Student: The target is a DUF503 domain-containing protein from Poribacteria bacterium: MGPLPTVAYFHKGCGCESHPQLTDTFMHIGVCKIRLRIPESHSLKAKRRVVKSLIARLKNRFNIAIAEVEALEAHQFAILAAVSVSNDAVHLNKIISHLITFVETNVEAELVDYETEFFF

The starting minibinder is: QRIRNRRPATPEERRRLVRGRLAGLAQKLPNEEKVRIIAALVDFRQRSKDPADRAFAEEVIFEIAGLLQ

The two are predicted to dock like this:
């Protein structure tokens, strides 16, 4: 709810938008909050199995830190937070974009919404 | 979707924003993920030639390490 960082960007939906021109090697971070629905889940155990599996696959494909951070007791919803650090803004944008695409194609969990912040 | 217009930021201000956001997020993550962030910061430090960037990375590493439970 506070004011947005000067260089922060937020994206909704699918899309690799134009990248800002950053040529320095400053510490850049990308943060993504991902809201999921697991319609076939009928218990907390079932939800956690789906989420754990997705997180494991994401961490195997992308150099990110990611975990469920909200709605931990919900049977059919999960909120994940992911972060990536890089000195390459273009690379960082690619990681976050590919992460979202991977989540969108997941069969067991439906992507409801996501928010992306970049600090360049 | 929200896109903020650029506001000039000093290197110090940019570092403060990055550190605050990263530490705030790390606090919500389990230790395994804090360790993954630390590993990424170590890699960033190794790639950085600017002494100020290297010192900053070290500061953030120590801050996140202090959050381990």
């Amino acid at each position: 709810m506070g004011p947005l960082p000067t260089v922060a960007y937020f994206h909704k939906g699918c899309g690799c938008e134009s990248h800002p021109q950053l040529t320095d090697t400053f510490m850049h971070i990308g943060v993504c909050k991902i809201r999921l629905r697991i319609p076939e889940s009928h218990s907390l155990k079932a939800k956690r199995r789906v989420v754990k599996s997705l997180i494991a696959r994401l961490k195997n494909r992308f150099n990110i830190a990611i975990a469920e951070v909200e709605a931990l007791e919900a049977h059919q919803f999960a909120i994940l937070a992911a972060v990536s650090v890089s000195n390459d803004a273009v690379h960082l944008n690619k990681i976050i974009s590919h992460l979202i695409t991977f989540v969108e194609t997941n069969v067991e969990a439906e992507l409801v919404d996501y928010e992306t912040e970049f600090f360049f | 979707q929200r896109i903020r217009n650029r506001r000039p930021a000093t290197p110090e201000e940019r570092r403060r924003l990055v550190r605050g956001r990263l530490a705030g997020l790390a606090q919500k993550l389990p230790n395994e993920e804090k360790v993954r962030i630390i590993a990424a910061l170590v890699d960033f430090r190794q790639r950085s030639k600017d002494p100020a960037d290297r010192a900053f990375a070290e500061e953030v590493i120590f801050e996140i390490a202090g959050l381990l439970q």

Tutor: Every structure and binding outcome here is a computed prediction, not a measurement.

Student: The first candidate changes the binder by R6L, P30L and E33D. R6 has no steady contact, P30 rests on target A67, and E33 salt-bridges target K59 and hydrogen-bonds to I66's backbone. Tighter or looser?

Tutor: Far looser, by prediction, so the start remains our reference. L6 reaches target E117 and F119, but L30 loses its contact, D33 loses the hydrogen bond, and the binder shifts. Shortening that acid may contribute.

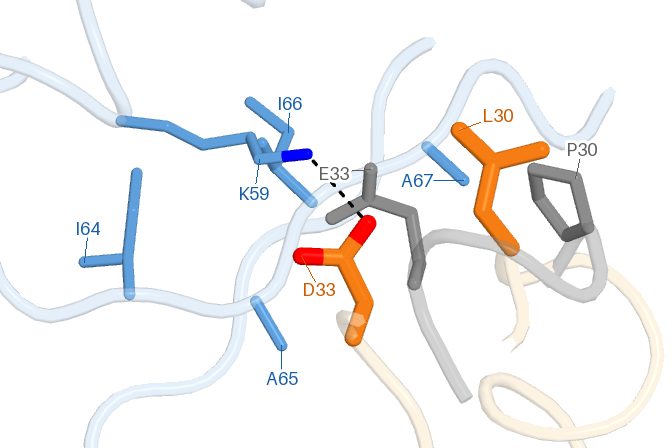
E33D and P30L near target K59, I66 and A67, with old side chains gray, new ones orange and target residues blue. These views use one predicted model apiece and draw its polar contacts as dashes; only those that persist from model to model count as bonds in the text.

Student: What consequence do R21M and E33D have? R21, in the first helix, lies against target I29, V31 and F119 and pairs with E117; E33 pairs with K59.

Tutor: Predicted binding weakens. In a different pose, M21 meets target V31, C32, K33 and A81, and both salt bridges vanish. Methionine is greasy but uncharged, which plausibly explains part of the loss.

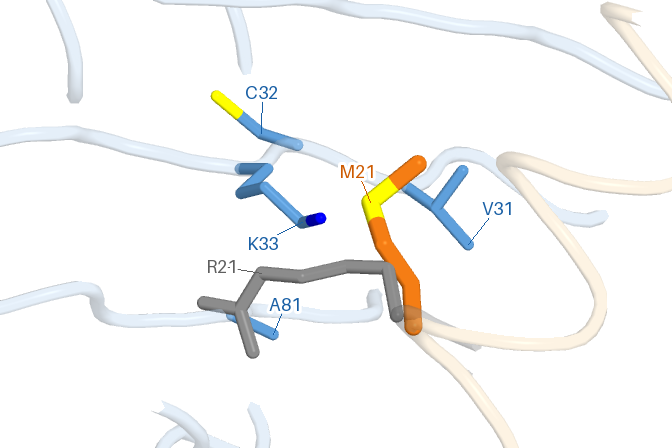
R21M with target V31, C32, K33 and A81.

Student: Do Q1R and V18P do anything? Q1 has no steady partner; V18 sits on target M27 and I29.

Tutor: Yes, they greatly weaken modelled binding. R1 finds no lasting partner, P18 only grazes target F119, and the pose shifts. Proline probably distorts the first helix.

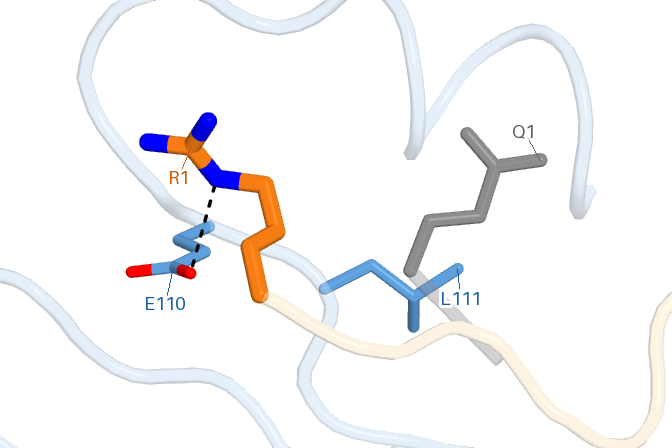
Q1R near target E110 and L111.

Student: Do Q1M and L29F weaken the interaction? Q1 is free, and loop residue L29 just brushes target A67, V69 and A81.

Tutor: No, it is predicted to tighten, and this becomes the reference. M1 settles on target Y114, while F29 covers A65, I66, A67, V69 and A81. The ring likely fills space among small side chains, though either change could be responsible.

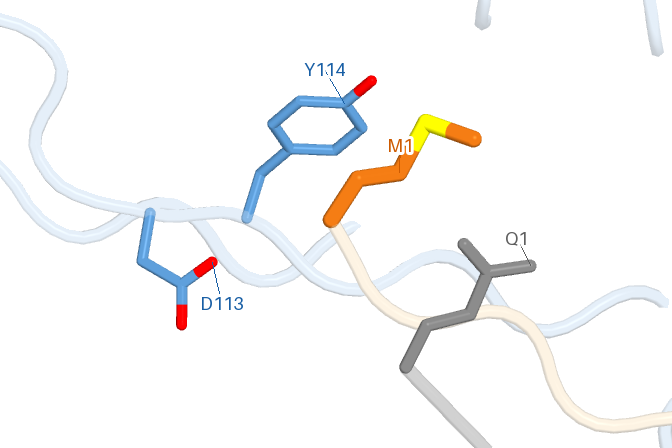
Q1M beside target D113 and Y114.

Student: What's the effect of R2F and F44W? R2 touches target E115 and pairs backbones with T116; F44, in the second helix, meets F26, M27, S86 and N87.

Tutor: Neutral, as computed, so the reference stays. F2 keeps the backbone pairing, and W44 adds target V85. That site apparently accommodates either ring.

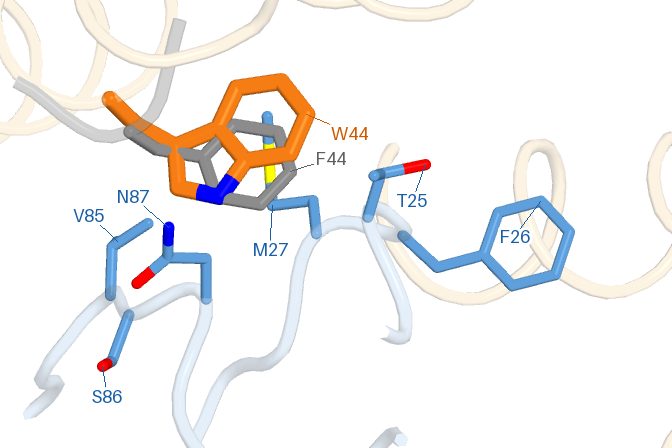
F44W among target F26, M27, V85, S86 and N87.

Student: Tighter or looser after I3Y, R21D and R36K? I3 skims target T116, R21 pairs with E117, and R36 hydrogen-bonds to the K59 and I64 backbones.

Tutor: Much looser in the model. Y3 leans on target T116, K36 keeps only the I64 hydrogen bond, and the pose shifts. D21 puts a negative charge beside E117, so repulsion is a likely contributor.

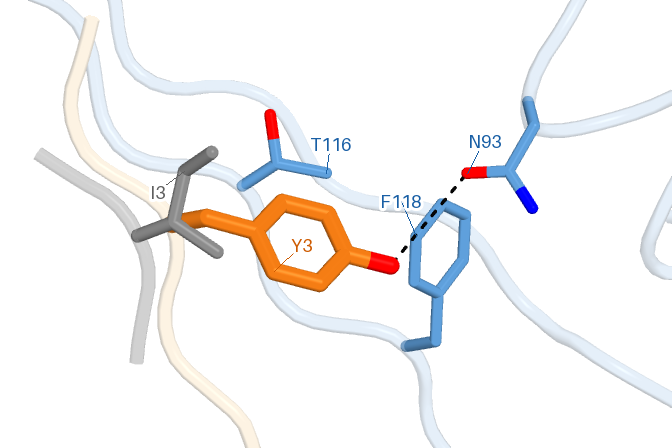
I3Y near target T116 and F118.

Student: What follows from I3V and K28L? I3 hardly reaches target T116, and K28 rests on V69.

Tutor: Predicted binding is essentially unchanged, and we keep the reference. V3 and L28 make the same contacts. Leucine presumably substitutes for lysine's hydrocarbon stem.

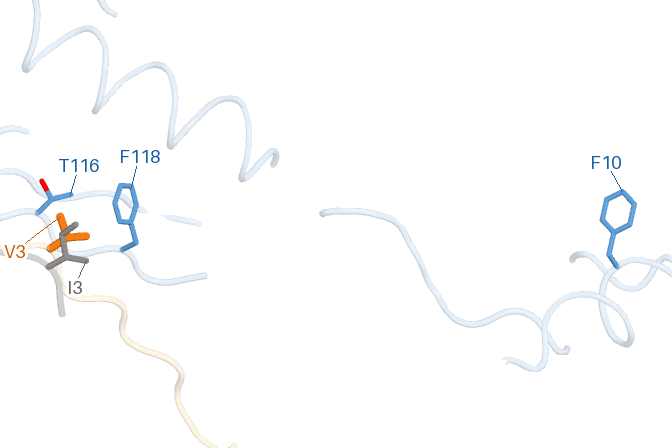
I3V near target F10, T116 and F118.

Student: Do E13D and L17D matter? Both sit in the first helix without steady target contacts.

Tutor: Yes, they sharply weaken predicted binding. D13 stays free, while D17 meets target F119. The contacts explain little, but aspartate suits helices poorly and makes an awkward neighbour for a hydrophobic ring.

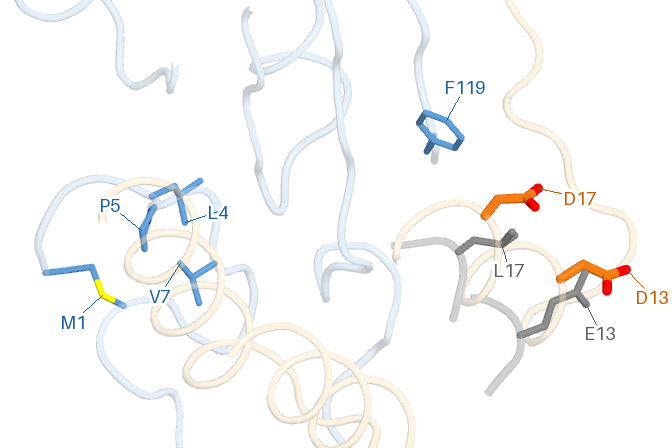
L17D and E13D near target L4, P5, V7 and F119.

Student: Do R21A and F29L weaken things? R21 spans target I29, V31, F119 and E117; F29 covers the patch around A67.

Tutor: Yes, severely, and the prediction offers no trustworthy pose. Leucine at 29 served in the starting design, which points toward R21A or the combination, perhaps through shrinking two anchors at once.

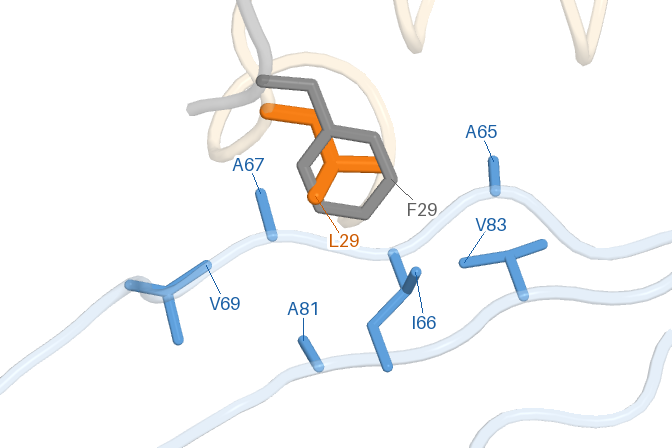
F29L with target A65, A67, V69 and A81.

Student: The effect of R4Y, E13Q and V18T? R4 salt-bridges target E117, E13 is free, and V18 touches I29 and F119.

Tutor: Negative, and strongly so in the model. Y4 and Q13 have no steady partners; T18 keeps its neighbours, but the pose shifts. Losing a charge pair and putting a hydroxyl against hydrophobic residues could both hurt.

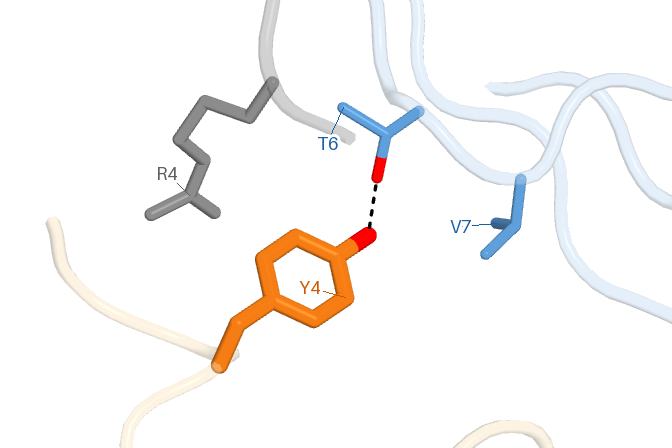
R4Y near target T6 and V7.

Student: Tighter or looser with M1R, I3V and K28F? The old residues touch target Y114, T116 (faintly) and V69, respectively.

Tutor: Far looser, as predicted. R1 and F28 keep those partners and V3 reaches target F118, but the shifted binder loses contact with F26 through its R14, and with I29 through its R21. I3V was tolerated earlier, so suspicion falls on the others, without a clear mechanism.

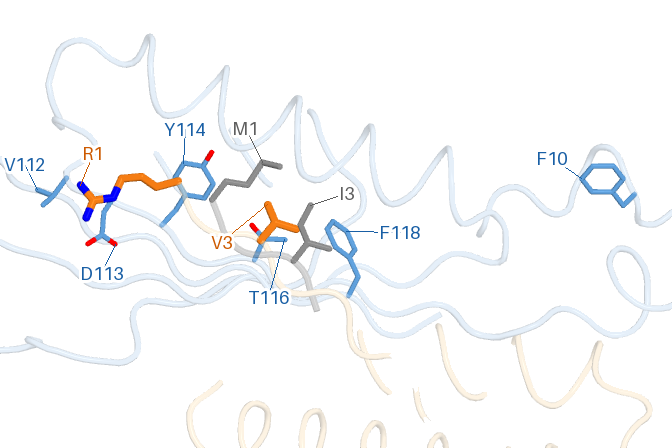
M1R and I3V near target Y114, T116 and F118.

Student: What consequence do P8Q, E33S and F44R have? P8 is a free loop residue, E33 pairs with target K59, and F44 lies against F26 and M27.

Tutor: Predicted binding becomes much weaker, with no reliable placement. Replacing a ring with a charge at a hydrophobic site seems costly, but the changes can't be separated.

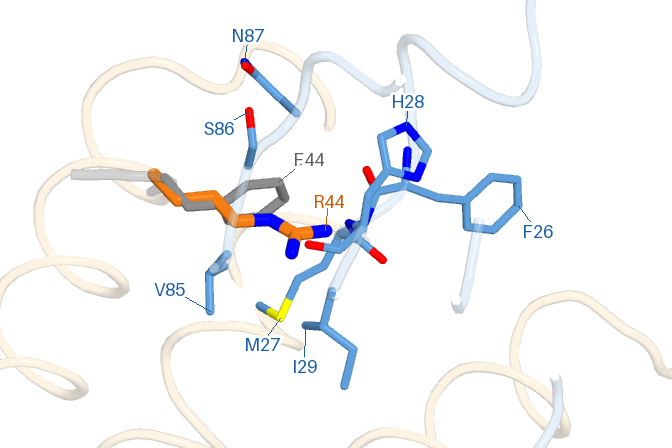
F44R overlaid on the reference pose near target F26, M27, V85 and N87.

Student: Do E33K, L41I and R47Q do anything? E33 pairs with target K59, L41 contacts M27 and V85, and R47 grazes N87.

Tutor: Yes, modelled binding falls steeply, again without a dependable pose. The binder's K33 might repel target K59, and branched isoleucine might fit worse at 41.

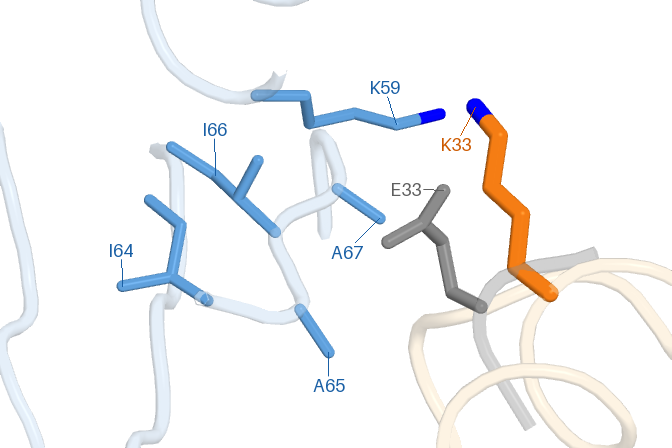
E33K overlaid on the reference pose near target K59, A65 and I66.

Student: Do N5T and K28M weaken the interaction? N5 brushes target Y9, and K28 lies on V69.

Tutor: No, it is predicted to be about the same, so the reference stands. T5 meets target F120, and M28 keeps V69. Position 28 seems not to need its charge.

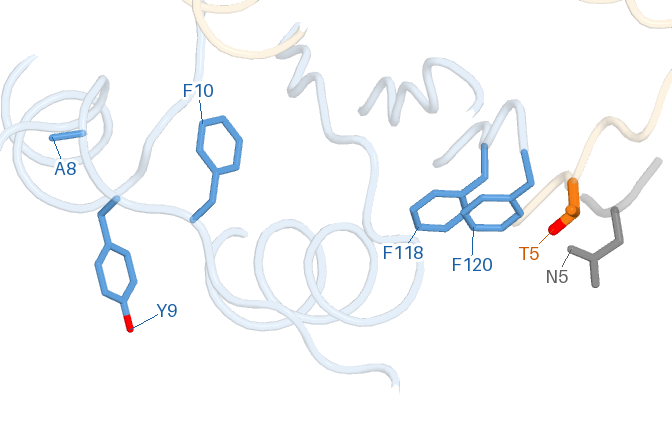
N5T near target Y9, F118 and F120.

Student: A verdict on R7H, E33A and D53E? R7 skims target Y9, E33 bonds to K59 and I66's backbone, and D53, in the third helix, hydrogen-bonds to F26's backbone.

Tutor: Positive, by prediction, making this the reference. H7 hydrogen-bonds to target T6, E53 rests on F26 and bonds to M27's backbone, and the binder's R4 pairs backbones with T116 and F118. A33 makes only glancing contacts, so the old salt bridge is dispensable here. Better reach at 53 may help, though no change is isolated.

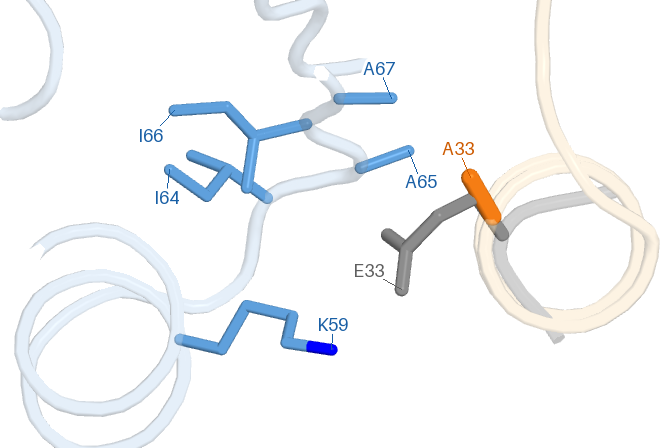
E33A beside target K59, A65, I66 and A67.

Student: Tighter or looser after R6Y and V18I? R6 salt-bridges target E117, touches F119 and pairs backbones with F118; V18 contacts I29 and F119.

Tutor: Tighter in the model, and both carry forward into the reference. Y6 hydrogen-bonds to target E117, lies on F119 and extends backbone pairing to F120. I18 adds M27. Longer strand pairing and fuller hydrophobic packing may both contribute.

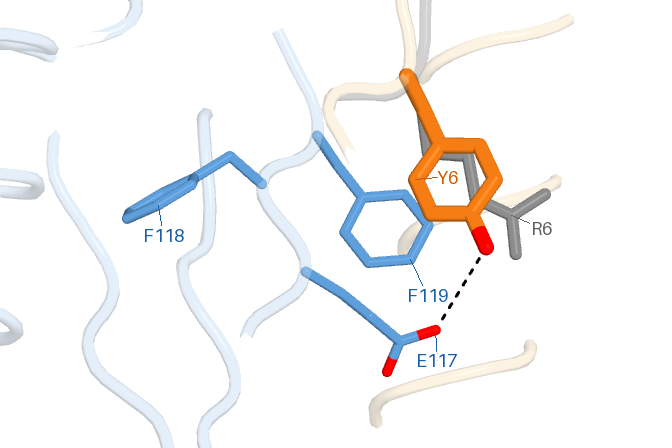
R6Y with target E117, F118 and F119.

Student: What comes of I3S, N5M and R21L? I3 rests on target F118, N5 on F120, and R21 on I29, V31 and F119 while pairing with E117.

Tutor: Predicted binding becomes weaker. S3 hydrogen-bonds to target T116 and M5 keeps F120, but L21 loses I29 and the salt bridge. Every replacement of R21 has accompanied a decline, suggesting that both length and charge matter, although none came alone.

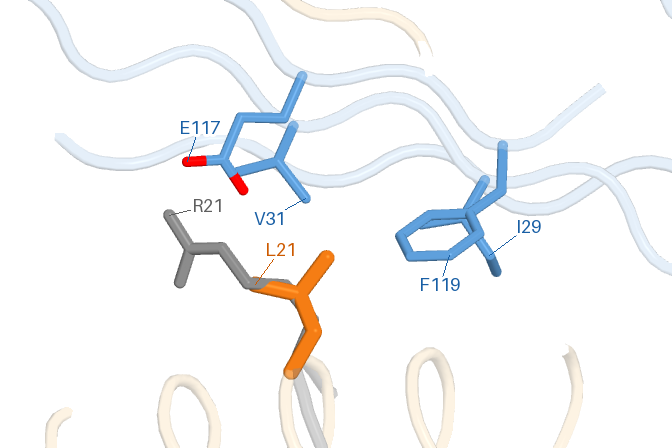
R21L with target I29, V31, E117 and F119.

Student: Do S48A and K49T do anything at all? In a binder loop, S48 hydrogen-bonds to target T25's backbone, and K49 grazes T25.

Tutor: Not really; the prediction is neutral, and the reference stays. Both new residues only skim T25. That hydrogen bond probably adds little, since water can replace it.

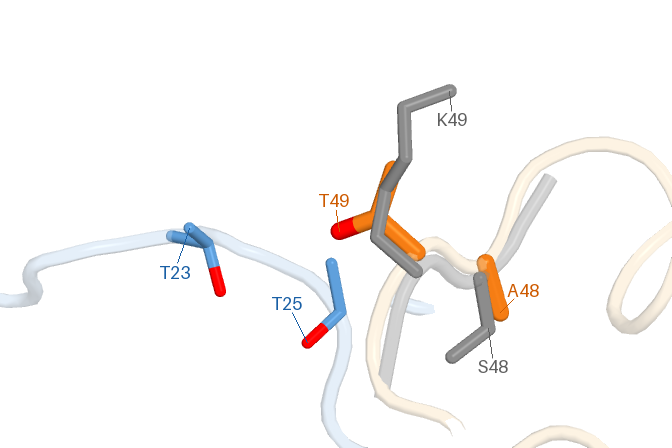
S48A and K49T near target T23 and T25.

Student: Do I18L and L25A weaken the interaction? I18 touches target M27, I29 and F119; L25 covers V31 and V83.

Tutor: Yes, greatly, in the model. The pose shifts, L18 keeps only target I29, and A25 leaves both valines for F119. The first helix likely loses its close hydrophobic fit.

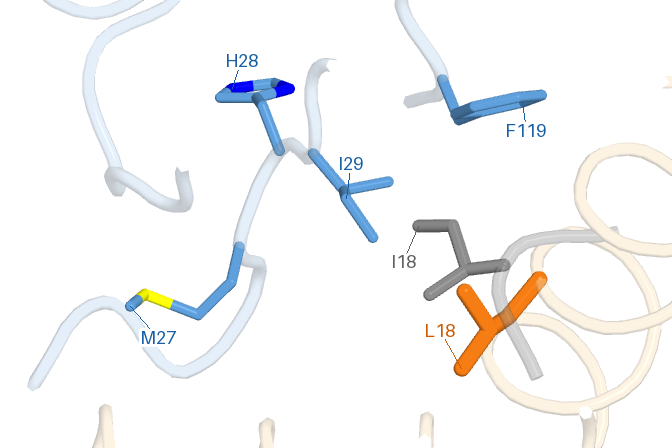
I18L with target M27, I29 and F119.

Student: Which design is best overall?

Tutor: The one carrying Q1M, R6Y, R7H, V18I, L29F, E33A and D53E. Its modelled interface is confident, and it is predicted to bind far better than the start: MRIRNYHPATPEERRRLIRGRLAGLAQKFPNEAKVRIIAALVDFRQRSKDPAERAFAEEVIFEIAGLLQ

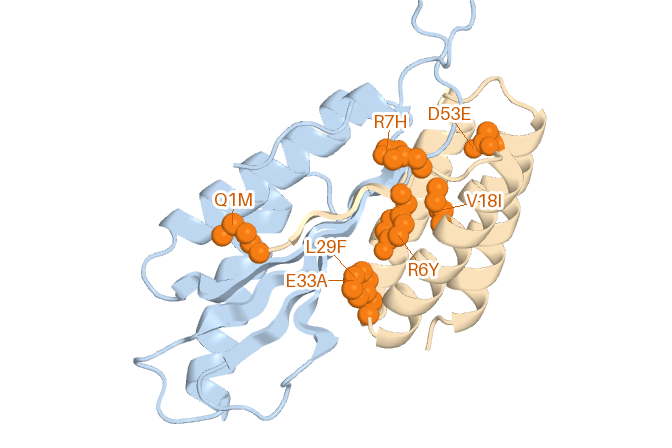
The final complex, with the target pale blue, the binder pale orange and changed side chains as orange spheres.

Student: What does this target want from a binder?

Tutor: The predictions favor an opening strand that pairs with the target's backbone from Y114 to F120, with methionine at binder position 1 and tyrosine at 6. They favor hydrophobic cover of the target's sheet: I18 on M27 and I29, L25 on V31 and V83, F29 around A67, and L41 on V85. Binder position 21 appears to need arginine, whose stem packs while its tip meets target E117, and 44 suits an aromatic ring beside target F26 and M27. Alanine suffices at 33, and 48 and 49 look tolerant.

They disfavor replacing R21, shrinking L25, proline or threonine at 18, aspartate at 17, and positive charges at 1, 33 or 44. Each of those arrived with other changes, so individual blame remains an inference.